# Minibinder variants against an ABC transporter-related protein

The target was an ABC transporter-related protein from Actinomycetota.

Target sequence: MTGPAGPGAAPEVDAAAAPAVDPAEEEIARRLAARPESPAVWCADLHKRYGKRTAVAGVSFTVGRGEVVGLLGPNGAGKTSVIKMLLSLVRPDAGEVLLLGRPARDPAARARVGYLPELFRYQPWLTAAEVLALHVRLSGASVPDGERRACLAAVGLADRARDRVGGFSKGMQQRLGLAVALVARPELVVLDEPTSALDPVGRADVRDLLLELKARRVAVLLNSHLIGEVERVCDRVVILDRGRVAAAGSLSELLGQRELRLRLTGVGPAAQARLAAAGGLTRDGDESYTVALAGDRPDEVPALVEDLVRLGVRVHAVEPARISLEERLLGILRARDGGPRP

Starting binder sequence: FDLEKEFKRLFLKYVKDISLEFFNFFNNLMAKALQKLENGETDDESIQEVRYAFDDFAINAGEHKASKELVKDTRKVLKEAFGEKFDQKSD

All structures and binding outcomes described here came from computation, not from experiment.

## 1. Glu21 to Trp

Mutating Glu21 to Trp, in the binder's second helix, greatly improved predicted binding. The glutamate had touched target Pro107 and formed a salt bridge with Arg110. The tryptophan instead lay against target Leu87, Arg110, Val113 and Tyr115 and hydrogen-bonded to the Arg110 backbone, while binder Val15 gained contact with target Leu134. Covering this largely nonpolar patch with an indole ring was probably worth more than the lost charge pair. The mutant became the incumbent, the design on which the next mutations were made.

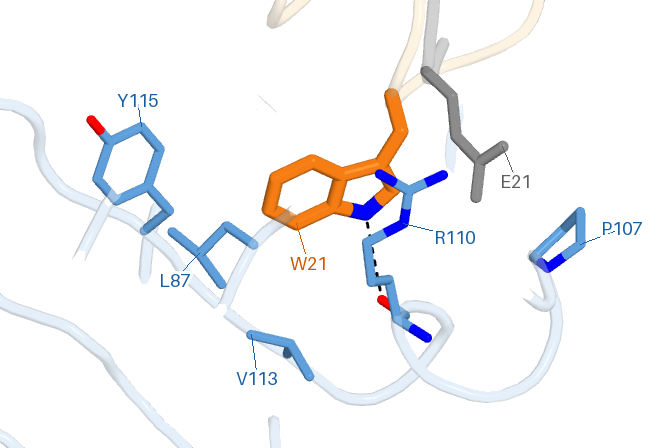
Glu21 to Trp, with the old side chain in gray, the new one in orange, and target Leu87, Pro107, Arg110, Val113 and Tyr115 in blue. The close-ups each come from a single predicted structure, whose polar contacts are dashed; the text counts only contacts that most of the models share.

## 2. Phe11 to Trp

Changing Phe11 to Trp in the binder's first helix reduced predicted binding. Both rings met target Gln123, Trp125 and Leu134, and the tryptophan also reached Leu126. These contacts did not explain the decline, although the larger ring may have fitted less comfortably. Phe11 was retained.

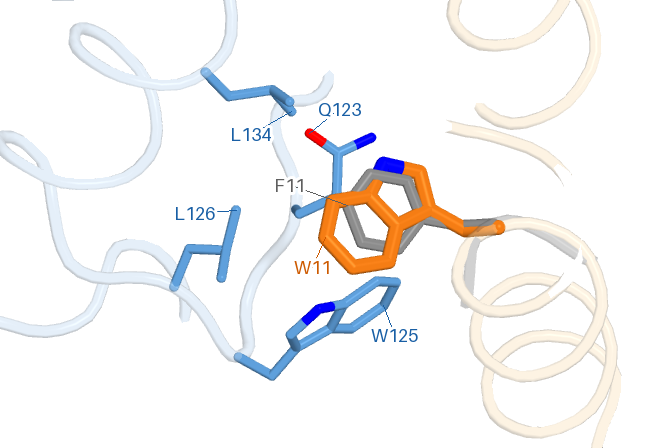
Phe11 to Trp beside target Gln123, Trp125, Leu126 and Leu134.

## 3. Ala31 to Ser

The Ala31 to Ser mutant, altered in the second helix, underperformed the incumbent in silico and was set aside. Either side chain rested against target Leu119. A hydroxyl next to leucine may have given up favorable interactions with water, a cost that alanine's methyl group avoided.

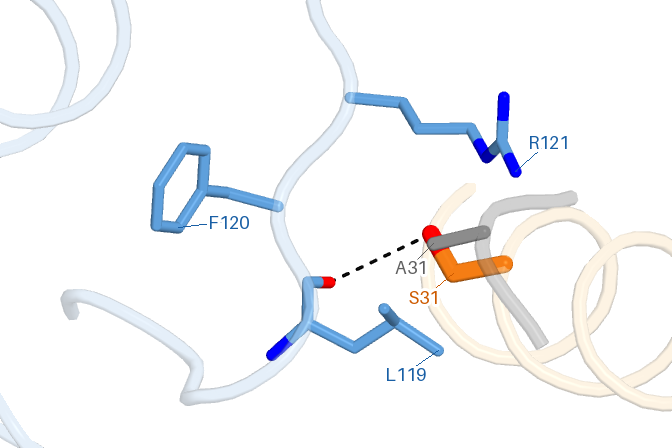
Ala31 to Ser with target Leu119, Phe120 and Arg121.

## 4. Glu4 to Arg and Leu20 to Phe

Together, Glu4 to Arg and Leu20 to Phe made predicted binding much weaker, and neither was kept. In the first helix, Glu4 had only grazed target Arg121 and Pro124; arginine contacted Pro124 but brought a positive charge close to Arg121. In the second helix, Phe20 preserved the leucine's contacts with target Leu138 and Ser139 and added His135. Charge repulsion and an ill-fitting ring were both plausible causes, which this mutant could not separate.

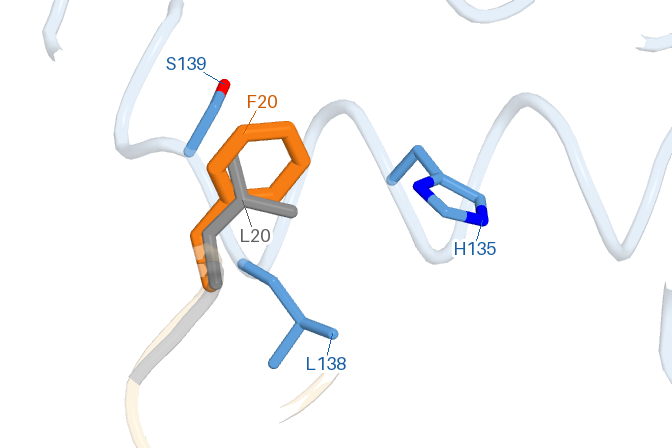
Leu20 to Phe near target His135, Leu138 and Ser139.

## 5. Asn24 to Ser and Gln35 to Val

The second-helix mutations Asn24 to Ser and Gln35 to Val sharply reduced predicted binding. Position 24 exchanged a marginal contact with target His135 for one with Leu89, and Val35 only brushed target Leu119, against which the glutamine had rested. Binder Trp21 gained target Ser88 but lost Val113 and its hydrogen bond to Arg110, binder Val15 lost target Leu134, and binder Lys32 came near the like-charged target Lys84. Neither mutation could be blamed individually, and the incumbent stood.

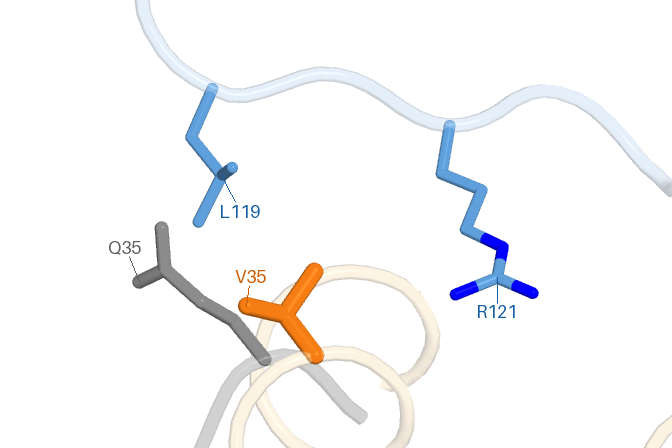
Gln35 to Val with target Leu119 and Arg121.

## 6. Lys8 to Phe

Lys8 to Phe, in the first helix, was expected to hurt binding and was not adopted. Lysine had lain along target Trp125, whereas phenylalanine also touched Gln123 and Pro124, and binder Leu12 gained contact with Trp125. However, binder Asn27 lost its hydrogen bond to target Gln123, which may have outweighed the added nonpolar contact.

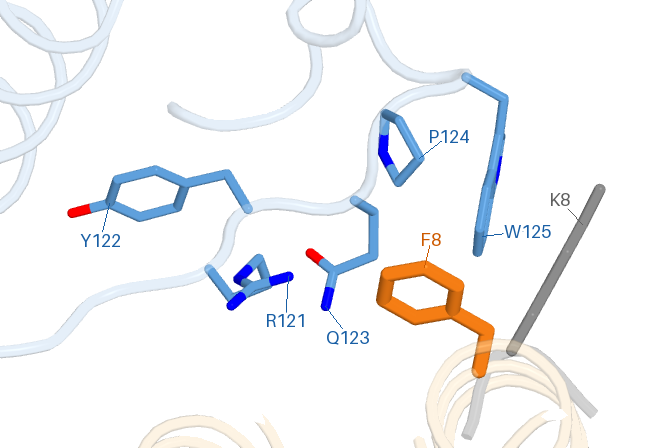
Lys8 to Phe alongside target Arg121, Tyr122, Gln123, Pro124 and Trp125.

## 7. Leu20 to Ile

With Leu20 to Ile alone, predicted binding was far weaker, so leucine stayed. Like phenylalanine before it, isoleucine touched target His135 as well as Leu138 and Ser139, and no lost contact accounted for the result. Because leucine and isoleucine are isomers, the position was probably sensitive to side-chain shape, with branching close to the helix backbone a possible liability.

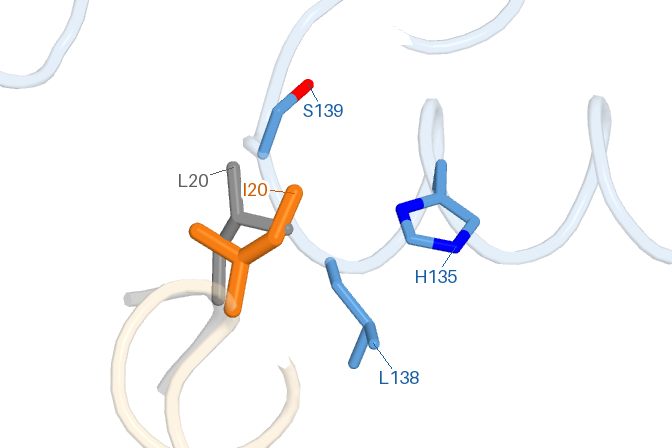
Leu20 to Ile near target His135, Leu138 and Ser139.

## 8. Met30 to Leu

Met30 to Leu, in the second helix, left predicted binding essentially unchanged. Both residues leaned against target Arg121. Binder Asn28 gained a hydrogen bond to the target Leu119 backbone, and binder Ala31 and Lys32 reached target Phe120 and Leu119, respectively. Possibly offsetting this, binder Trp21 lost its hydrogen bond, and binder Phe25 and Tyr52 drew away from target Ser88 and Tyr50. The incumbent kept Met30.

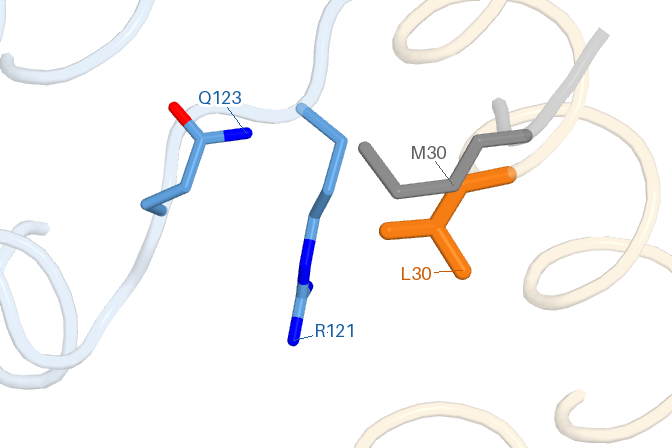
Met30 to Leu with target Arg121 and Gln123.

## 9. Ala53 to Glu

The Ala53 to Glu mutant outperformed the incumbent in silico and replaced it. Alanine at this third-helix position had made no persistent contact with the target, but the longer, acidic glutamate formed a salt bridge with target Lys84. Binder Asn28 also gained a hydrogen bond to target Tyr115. Pairing the lysine's positive charge was the likeliest source of the gain.

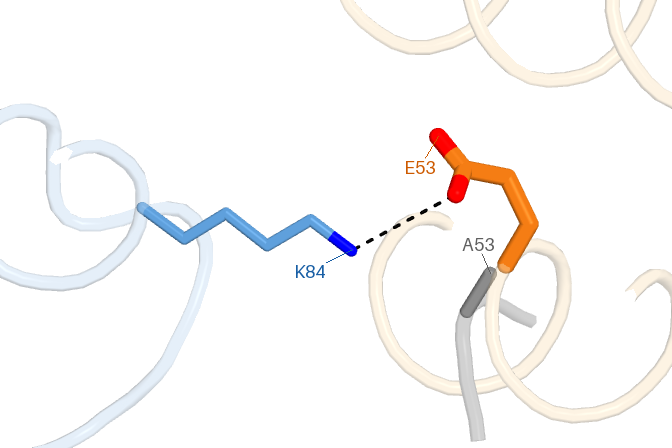
Ala53 to Glu with target Lys84.

## 10. Lys16 to Asn

Predicted binding was about the same after Lys16 to Asn, in the loop between the binder's first two helices. The lysine had lacked a stable partner on the target, while asparagine hydrogen-bonded to target Arg137. That bond may simply have replaced comparable ones with water. The mutation was not carried forward.

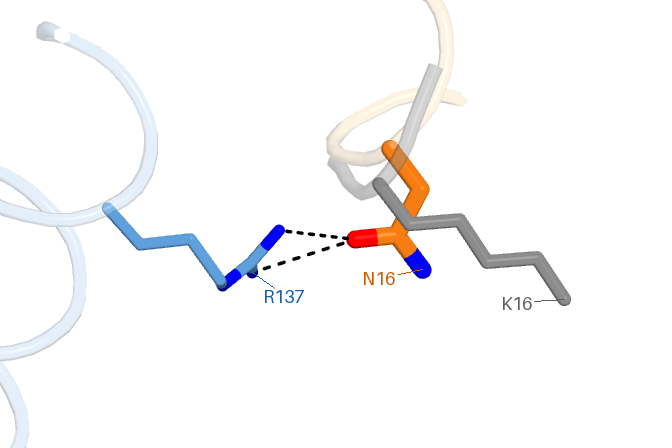
Lys16 to Asn beside target Arg137.

## 11. Met30 to Phe

Met30 to Phe was expected neither to help nor to hurt, and methionine remained. The ring gave up the contact with target Arg121 and found no steady alternative. Elsewhere, binder Phe7 reached target Trp125, and binder Asn28 lost its hydrogen bond to target Tyr115. Together with the leucine mutant, this suggested that little depended on position 30.

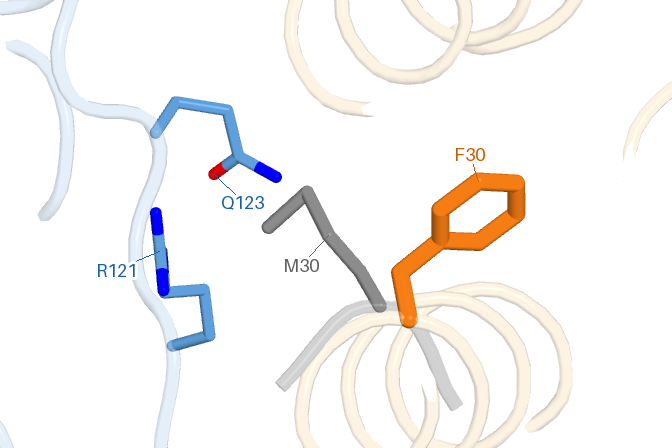
Met30 to Phe with target Arg121 and Gln123.

## 12. Phe25 to Gly and Lys32 to Leu

Combining Phe25 to Gly with Lys32 to Leu, both in the second helix, gave stronger predicted binding and a new incumbent. Glycine largely surrendered the ring's contact with target Leu89, which binder Trp21 took up. Leu32 settled against target Leu119, which the lysine had only skimmed. Binder Asp56 also gained a salt bridge with target Lys48 and a hydrogen bond to Tyr50. Removing the ring may have let the binder seat differently, and leucine suited its nonpolar neighbor, but neither mutation was tested alone.

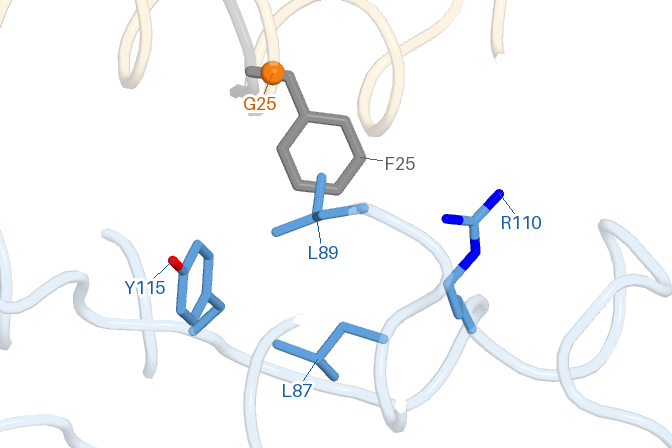
Phe25 to Gly among target Leu87, Leu89, Arg110 and Tyr115.

## 13. Val15 to Ala and Ile18 to Val

The loop mutations Val15 to Ala and Ile18 to Val left predicted binding effectively unchanged and were not kept. Ala15 lost the valine's contact with target Leu134 and only brushed Leu138, as position 18 did before and after. These binder side chains appeared to contribute little.

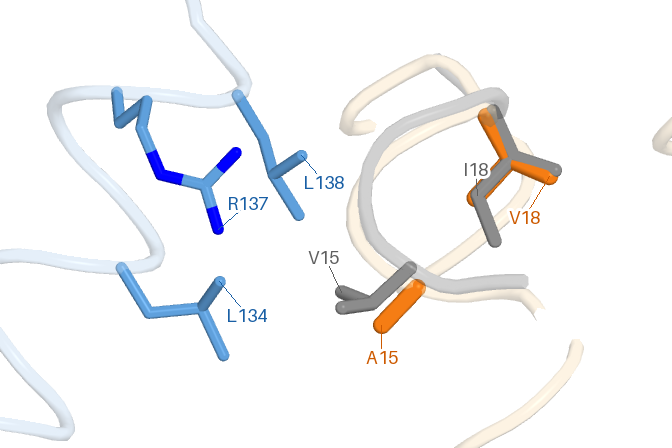
Val15 to Ala and Ile18 to Val near target Leu134, Arg137 and Leu138.

## 14. Phe11 to Val and Tyr52 to Asp

The mutant carrying Phe11 to Val and Tyr52 to Asp roughly matched the incumbent in silico and did not replace it. Val11 still met target Trp125 but no longer Gln123 or Leu134. In the third helix, Asp52 stayed against target Tyr50 without the tyrosine's hydrogen bond to the Gly51 backbone. Neither binder ring seemed essential, although opposing effects could have cancelled.

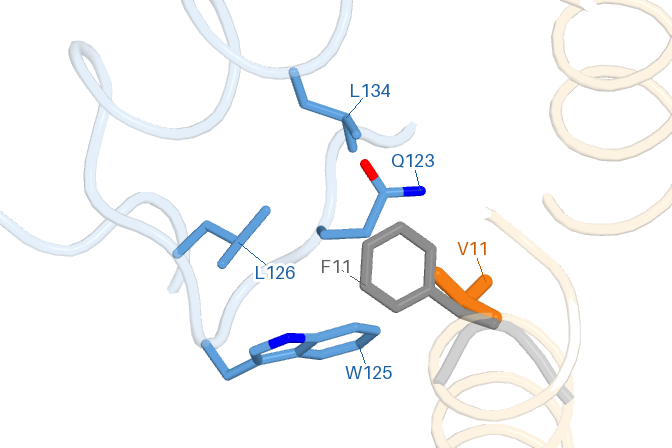
Phe11 to Val beside target Gln123, Trp125, Leu126 and Leu134.

## 15. Glu38 to Asp and Asn60 to Ile

Glu38 to Asp with Asn60 to Ile made no appreciable difference to predicted binding. The shorter acid in the second helix preserved the salt bridge with target Arg121. In the third helix, Ile60 traded hydrogen bonding with the backbone of target Ser88 and Leu89 for close contact with those residues and Val90, possibly an even exchange. The incumbent was retained.

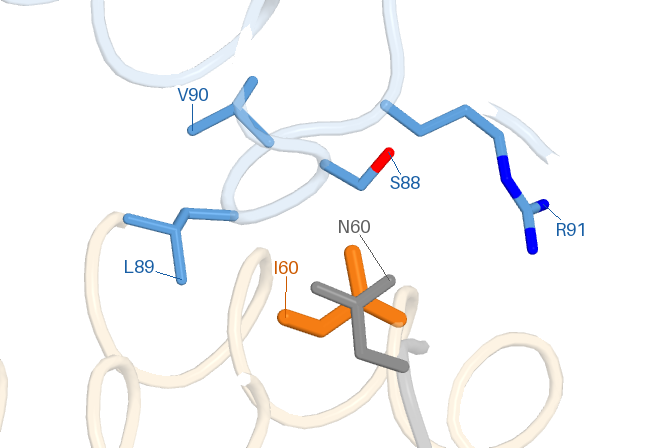
Asn60 to Ile with target Ser88, Leu89, Val90 and Arg91.

## 16. Tyr52 to Ile

After Tyr52 to Ile, predicted binding was virtually unchanged, and tyrosine was kept. Isoleucine maintained contact with target Tyr50 but could not hydrogen-bond to Gly51, and binder Trp21 lost touch with target Leu89. As with aspartate at this position, the bond to Gly51 appeared dispensable.

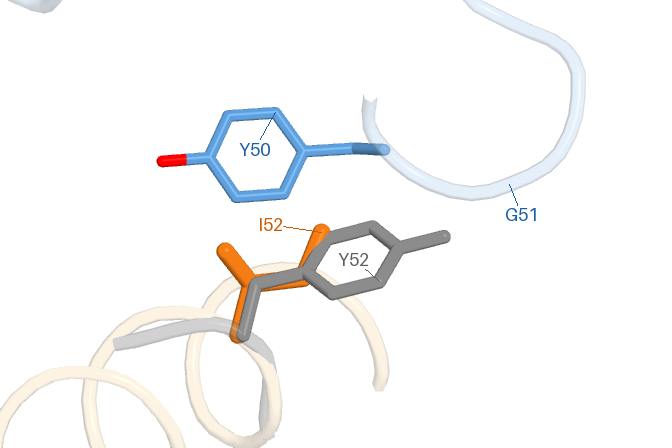
Tyr52 to Ile beside target Tyr50 and Gly51.

## The best design and what the predictions favored

Mutant 12 was the best design overall, carrying Glu21 to Trp, Phe25 to Gly, Lys32 to Leu and Ala53 to Glu. It far outperformed the starting binder in silico, and its interface was predicted with confidence.

Final binder sequence: FDLEKEFKRLFLKYVKDISLWFFNGFNNLMALALQKLENGETDDESIQEVRYEFDDFAINAGEHKASKELVKDTRKVLKEAFGEKFDQKSD

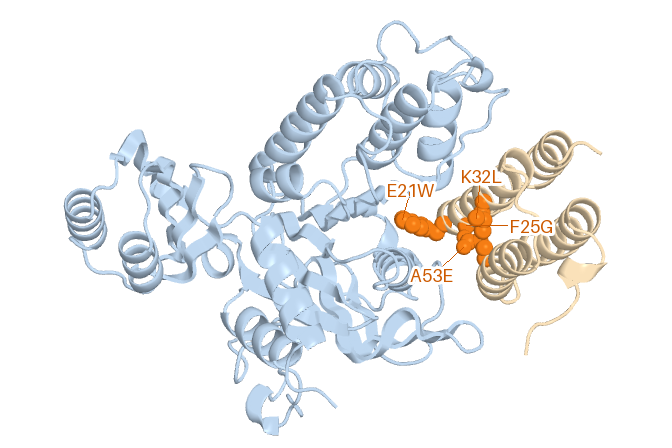
The whole final complex, with the target in pale blue, the binder in pale orange and side chains that differ from the start as orange spheres.

The predictions favored an interface carried mainly by the binder's second helix. Its clearest preferences were tryptophan at 21, covering target Leu87, Val113 and Tyr115, and leucine at 20, against target Leu138 and Ser139. Nonpolar residues suited target Leu119: alanine at 31 and leucine at 32, the latter tested only alongside glycine at 25. Acidic side chains complemented the target's basic ones, with binder Glu53 facing Lys84, Asp56 facing Lys48 and either acid at 38 facing Arg121, though only the benefit of Glu53 was isolated.

The predictions argued against isoleucine at binder position 20, serine at 31, tryptophan at 11 and phenylalanine at 8. Arg4 with Phe20, and Ser24 with Val35, were strongly disfavored as pairs. Positions 15, 16, 18, 30, 52 and 60 tolerated the substitutions tried, some only tested in combination. Added contact alone was a poor guide to predicted binding, which seemed to depend more on matching the target's local shape and charge.